Mutating a nanobody against a DUF3168 domain-containing protein

Target, a DUF3168 domain-containing protein from uncultured Megasphaera sp.: MEPRSIPLNEIQRALYELLSHGLVGIPVYDRIPGGKEKMPYIWLGDFSGEPVTDTKGILLHRVRQVLDVWSDQPGKKEISRILGEIVYLTTYGRLPLQGYTQIGNTRIASYETMPEVYPNGTGAYHGRLVMEYMVTEEENR

Starting nanobody, numbered sequentially along the chain: QVQLQESGGGLVQAGGSLRLSCAVSGIPVRHFFLYWYRQAPGKQRELVAIIRPLGSTYYADSAKGRFTISRDNTKNTVYLQMDNLKPEDTAVYYCNALQGGVTYWGQGTQVTVSS

Folding the sequences together gives this model.
Amino acid sequence: MEPRSIPLNEIQRALYELLSHGLVGIPVYDRIPGGKEKMPYIWLGDFSGEPVTDTKGILLHRVRQVLDVWSDQPGKKEISRILGEIVYLTTYGRLPLQGYTQIGNTRIASYETMPEVYPNGTGAYHGRLVMEYMVTEEENR
Amino acid sequence: QVQLQESGGGLVQAGGSLRLSCAVSGIPVRHFFLYWYRQAPGKQRELVAIIRPLGSTYYADSAKGRFTISRDNTKNTVYLQMDNLKPEDTAVYYCNALQGGVTYWGQGTQVTVSS
Repeated sequence: MEPRSIPLNEIQRALYELLSHGLVGIPVYDRIPGGKEKMPYIWLGDFSGEPVTDTKGILLHRVRQVLDVWSDQPGKKEISRILGEIVYLTTYGRLPLQGYTQIGNTRIASYETMPEVYPNGTGAYHGRLVMEYMVTEEENR
Repeated sequence: QVQLQESGGGLVQAGGSLRLSCAVSGIPVRHFFLYWYRQAPGKQRELVAIIRPLGSTYYADSAKGRFTISRDNTKNTVYLQMDNLKPEDTAVYYCNALQGGVTYWGQGTQVTVSS
């Protein structure tokens, strides 16, 4: 069975709406940041997908979505809180997708924080969260 | 089924206090993003406060310093403590919850602040 569509835009649309609603006060960008963004913020970063077949021969899409989070606070408290709230928001329940159904729960593949120190001695924290979605195509209607 | 029921509204004099409650049934509140909104007659509905699963909060500028959102996980209830009330706080207050991409609304409770 061959895929008839690619779920990437629909997953990103649904995730953008979820994050924007759940994390009011923290801007979410689905475009490459231009460098003027006020911290903290969330960027819907790299995403990719591949068709796979489950043990029953059903076609699924395995989608990997990276979130990049930035905080200019001097410690890790804010970045860690934002990552944790994203995990709560995305792993309890399933995305409401048009034309697709999420199979199983969102999997958190990895999470990390990294400090960034600028030439003027100030700094920021960069958080990176990698999420995995398994979705199946719904019948054409 | 998830249901939200607000209570605790009423008439209060300016400078007074009220505590709104939102009883949640169906799913434990510890997993919800929980919101209070309000809508005055002829105005758009506006966000007042948020409490998130890890306990962080957000307040609109109009509420900062006067209102406090909290929850009681054992009673499955979210609260809005409103102090130093002003006539411009007069509105219907709505409890709202977000879980897993789904939002739920209560029916609202009226708060009226007289001068």

All complexes described here were modeled, and every binding outcome is a prediction drawn from those models rather than a measurement.

Design 1. S56T, in CDR2, scored above the starting nanobody. S56 had packed against target R81 and hydrogen-bonded to it. T56 kept the packing but made its hydrogen bond to E85, on the next turn of the same target helix. Threonine's extra methyl group may have held the hydroxyl in a better orientation. This design became the baseline.

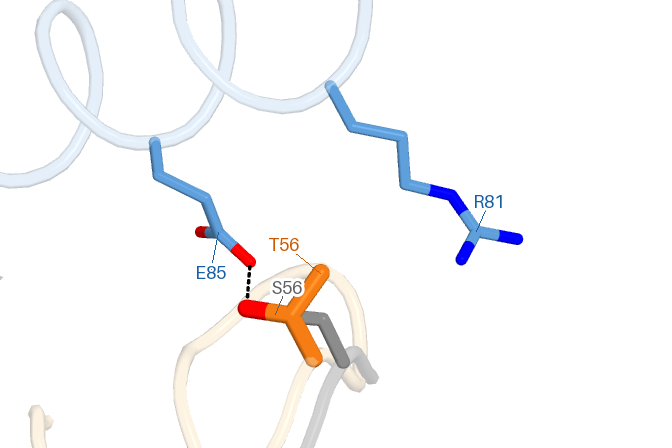
S56T with target R81 and E85, showing the old side chain in gray, the new one in orange and target residues in blue. Each close-up shows one of several predicted models, with close polar atoms joined by dashes; the text follows the consensus of the predictions, so the two can differ.

Design 2. With L54I, in CDR2, predicted affinity was far lower. L54 had rested against target G84, E85 and Y88, with a backbone hydrogen bond to E85, whereas the mutant gave no reliable binding pose. Isoleucine is as large as leucine and similarly hydrophobic but branches nearer the backbone, so shape probably mattered here. L54 was kept.

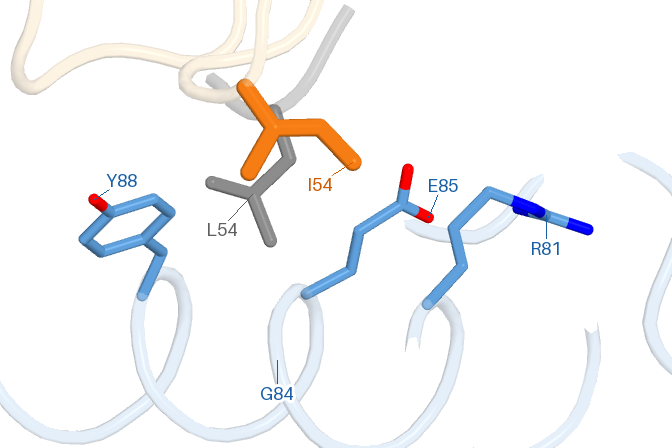
L54I with target R81, G84, E85 and Y88.

Design 3. H31I/Y35M, both in CDR1, scored above the baseline. H31 had only grazed target Y88 and Y92, while I31 packed against both, a natural pairing of a nonpolar side chain with aromatic rings. M35 still touched target H21 but gave up the hydrogen bond that Y35 had made to its backbone. Neither mutation was tested alone, so the gain belonged to the pair, and both were carried forward.

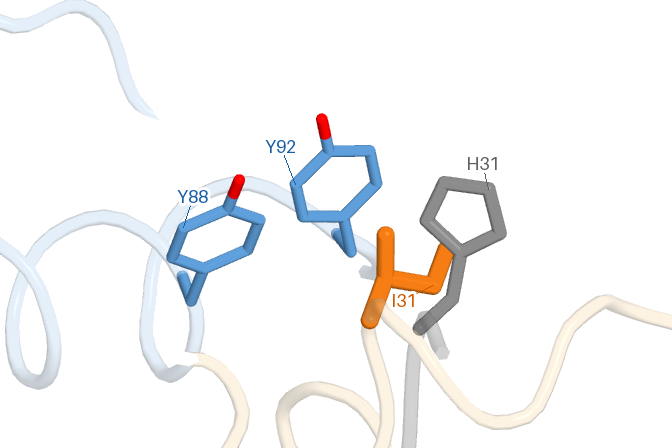
H31I with target Y88 and Y92.

Design 4. L54R/G101R, in CDR2 and CDR3, scored far below the baseline. The model no longer placed the nanobody with any certainty. Arginine replaced both the leucine lying along the target helix and a glycine that had brushed target L18, R94 and P96. Each new positive charge may have been unwelcome near a target arginine, R81 or R94, but the two effects could not be separated. Both mutations were dropped.

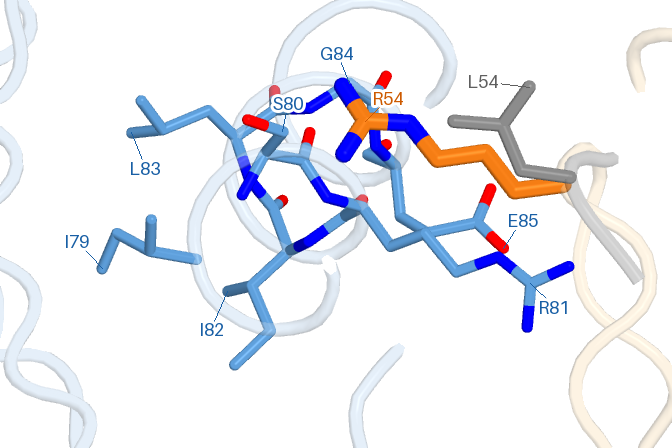
L54R, laid onto the earlier design's pose, with the target stretch from I79 to E85.

Design 5. For L54H/G100R, also in CDR2 and CDR3, predicted affinity was far lower. No dependable pose emerged. The pair exchanged the nonpolar L54 for a polar ring and put a long side chain on G100, whose backbone had been hydrogen-bonded to that of target L89. Lost packing, crowding or both could have been responsible. The baseline stood.

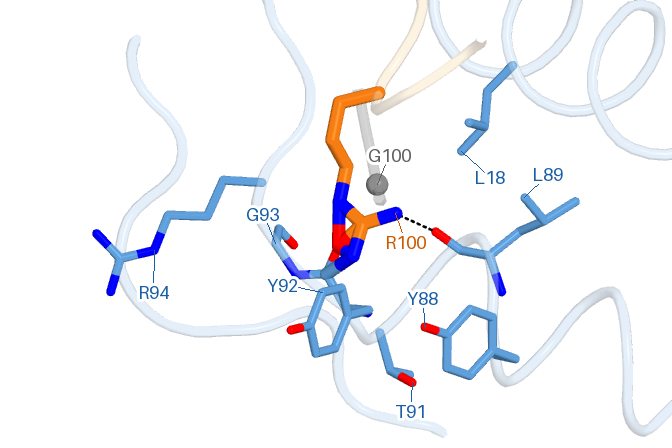
G100R with target L18, Y88, L89 and T91 through R94.

Design 6. F32L, in CDR1, scored above the baseline. Neither residue made a lasting contact with the target, so contacts did not explain the gain. An indirect effect on the loop was possible, since the neighboring I31 and F33 both faced the target. L32 joined the baseline.

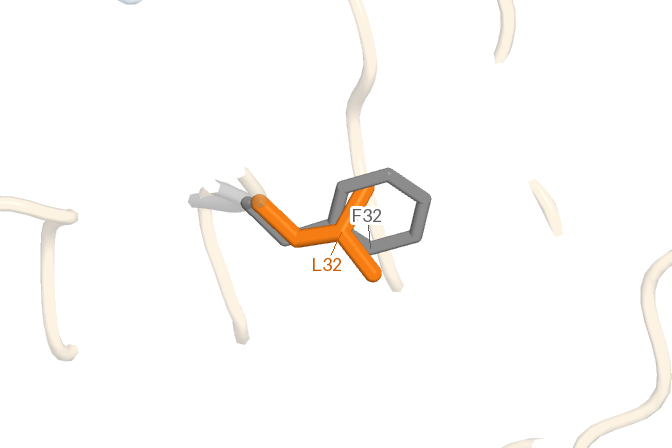
F32L, with no target residue near enough to be drawn.

Design 7. R52I, in CDR2, left predicted affinity far lower. R52 had hydrogen-bonded to the backbone of target G22 and V24, where a helix gives way to a loop, and had packed against L23 and E85. The mutant could not be positioned reliably. Isoleucine has neither arginine's reach nor its hydrogen-bond donors, which probably cost the nanobody an anchor. R52 stayed.

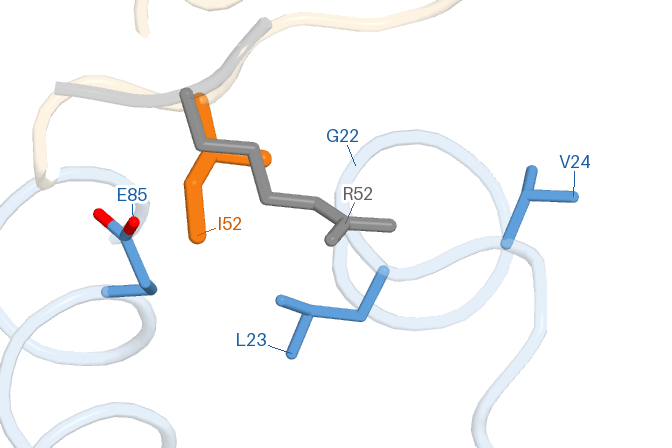
R52I, laid onto the earlier design's pose, with target G22, L23, V24 and E85.

Design 8. T56S, a return to the starting CDR2 residue, scored below the baseline. T56 had been hydrogen-bonding to target E85 through both its side chain and its backbone. Serine kept only the packing against target R81. As in design 1, a hydroxyl alone seemed less effective than one on a branched side chain. T56 was retained.

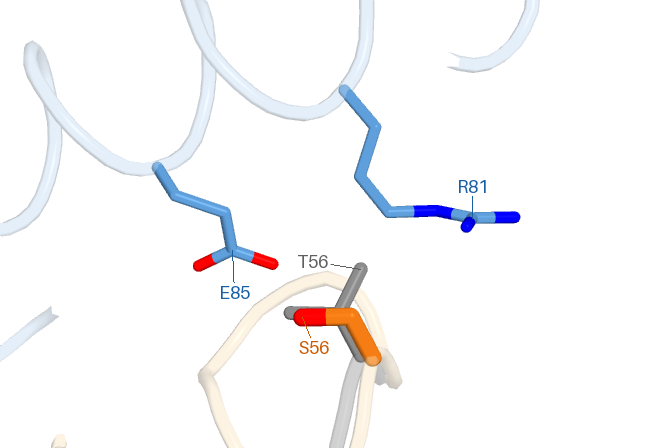
T56S with target R81 and E85.

Design 9. Y58N, in CDR2, scored far below the baseline. The tyrosine had covered V24 and G25 in a target loop, and with asparagine the model found no convincing pose. A short polar amide was probably a poor substitute for a broad ring on this nonpolar patch. The mutation was discarded.

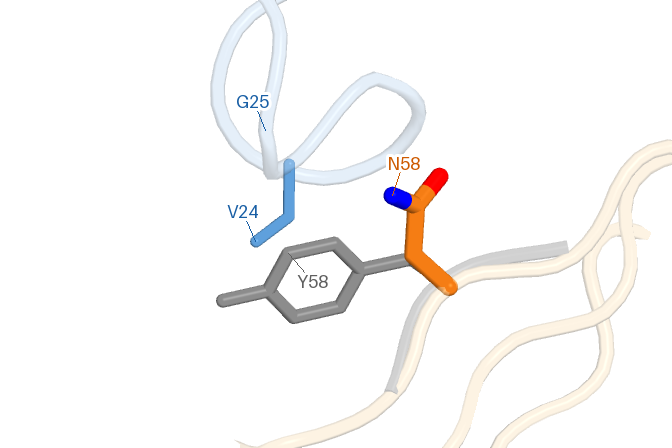
Y58N, laid onto the earlier design's pose, with target V24 and G25.

Design 10. With G101T, in CDR3, predicted affinity was higher. Where glycine had made only glancing contact, T101 packed against target L18, R94 and L95. It also formed a backbone-to-backbone hydrogen bond with target Y92 and a hydrogen bond to the backbone of R94. Contacts shifted elsewhere too: binder V102 gained target Y92, binder I31 lost it, and binder L98 lost target L18 and L89. A compact side chain with a hydroxyl appeared to suit this loop well enough to outweigh those losses. This became the new baseline.

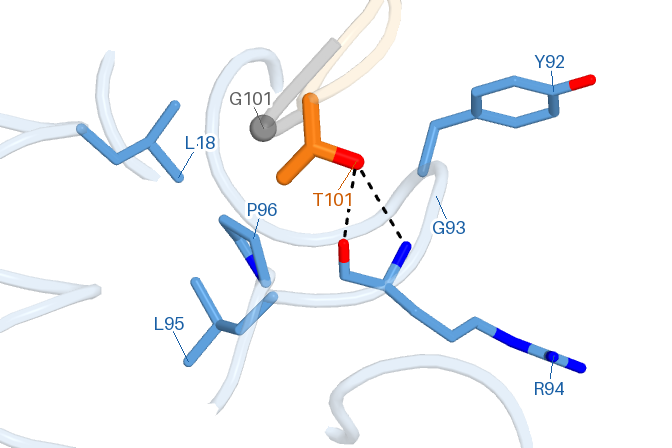
G101T with target L18 and Y92 through P96.

Design 11. Y58L, in CDR2, scored below the baseline. Leucine still packed against target V24 but no longer reached G25, and a new contact between binder T101 and target G93 did not make up the difference. The drop was milder than with asparagine, suggesting that nonpolar character supplied part of what this position needed and the ring's breadth supplied more. Y58 remained.

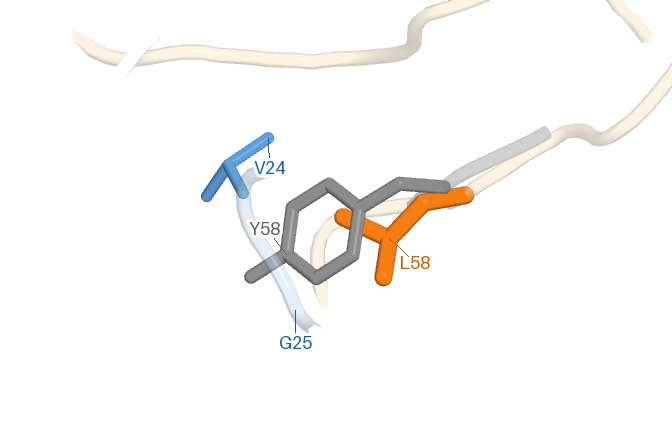
Y58L with target V24 and G25.

Design 12. P53Y, in CDR2, scored far below the baseline. Proline had packed against target Y88, and the tyrosine variant had no trustworthy pose. The large ring may have crowded the target helix, or the loop may have needed proline's constrained backbone. The mutation was not kept.

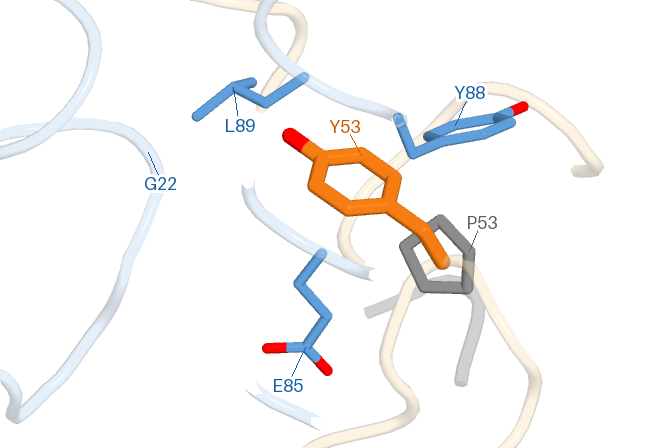
P53Y with target G22, E85, Y88 and L89.

Design 13. Predicted affinity was also far lower for P53M. Methionine is nonpolar and more adaptable than tyrosine, yet the binding pose was again uncertain. Together, the two substitutions suggested that proline's compactness or rigidity beside target Y88 mattered more than hydrophobicity alone. P53 stayed in the baseline.

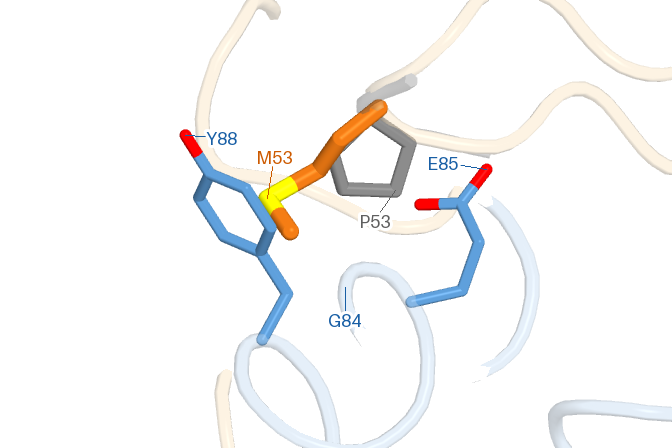
P53M, laid onto the earlier design's pose, with target G84, E85 and Y88.

Design 14. T101Y, in CDR3, scored below the baseline. Tyrosine preserved the packing against target L18, R94 and L95 but lost the hydrogen bonds to the backbone of Y92 and R94. Threonine's advantage therefore seemed to include polar contacts made at close range, which a hydroxyl at the far end of a ring did not reproduce. T101 was kept.

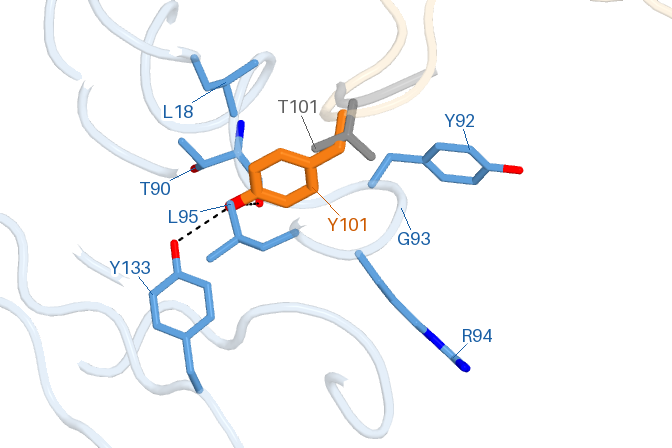
T101Y with target L18, T90, Y92 through L95, and Y133.

Design 15. G100K, in CDR3, gave a far lower predicted affinity. G100 had only lightly touched target L18, Y88, L89 and Y92, yet the lysine variant could not be placed with confidence. The site may have had no room for a long charged side chain, or the loop may have needed a backbone shape that glycine adopts easily. Either reading also fit the arginine in design 5. G100 was retained.

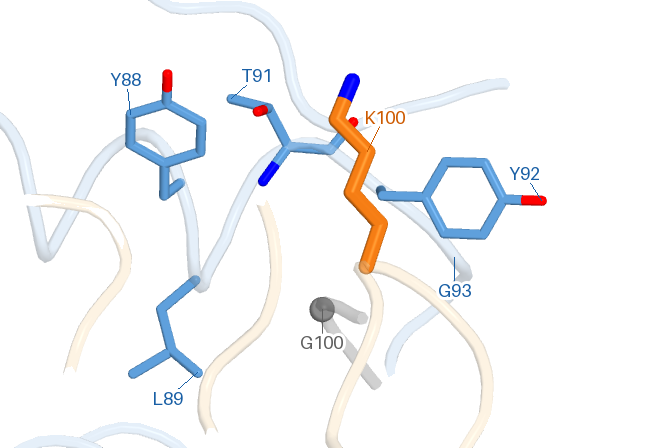
G100K, laid onto the earlier design's pose, with target Y88, L89 and T91 through G93.

Design 16. L54H/T56E, both in CDR2, scored far below the baseline. H54 still packed against target R81, G84 and E85 but lost leucine's contact with Y88 and the backbone hydrogen bond to E85. E56 formed a salt bridge with target R81 while giving up threonine's hydrogen bond to E85. Binder R52 now lay near the like-charged target R81, and binder T101 added contacts with target Y92 and G93. The salt bridge did not rescue the pair, though the loss could not be assigned to either mutation. Neither was kept.

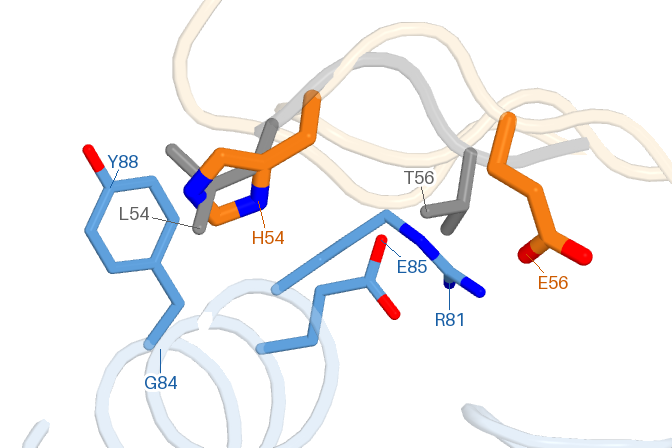
L54H/T56E with target R81, G84, E85 and Y88.

The best design overall was design 10, carrying H31I/F32L/Y35M/S56T/G101T. It scored far above the starting nanobody, and its interface was modeled with confidence.

Final nanobody: QVQLQESGGGLVQAGGSLRLSCAVSGIPVRILFLMWYRQAPGKQRELVAIIRPLGTTYYADSAKGRFTISRDNTKNTVYLQMDNLKPEDTAVYYCNALQGTVTYWGQGTQVTVSS

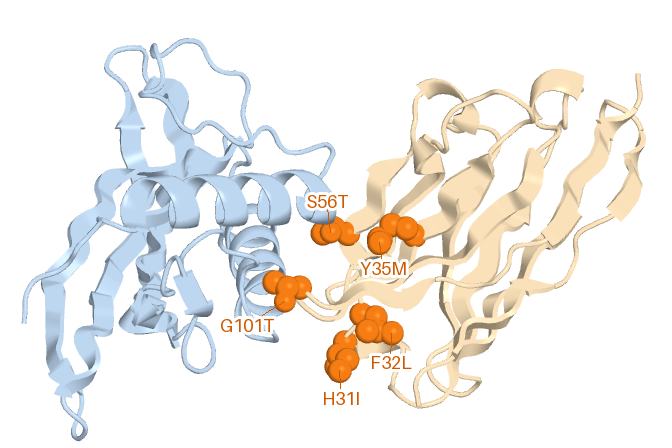
The final complex, with the target in pale blue, the nanobody in pale orange and side chains that differ from the start as orange spheres.

The predictions favored close, mostly nonpolar packing along the target helix from R81 to L89. Binder I31, F33, P53 and L54 all met target Y88, and the compact proline at 53 and leucine at 54 were preferred over every replacement tried. Threonine suited position 56, where it packed against target R81 and hydrogen-bonded to E85. At the target's G22 to G25 stretch, the models favored a long hydrogen-bond donor, R52, and a broad aromatic ring, Y58, with binder L47 and I50 also covering V24. In CDR3 they favored glycine at 100 and threonine at 101, the latter combining packing with hydrogen bonds to the target loop's backbone, while binder Q99 and V102 rested on target Y92.

The predictions argued against early branching at binder position 54, larger side chains at 53, a short nonpolar residue at 52, smaller residues at 58, long charged residues at 100 and a bulky ring at 101. Every design that introduced an arginine, lysine or glutamate scored far below its baseline, although most of those carried a second mutation.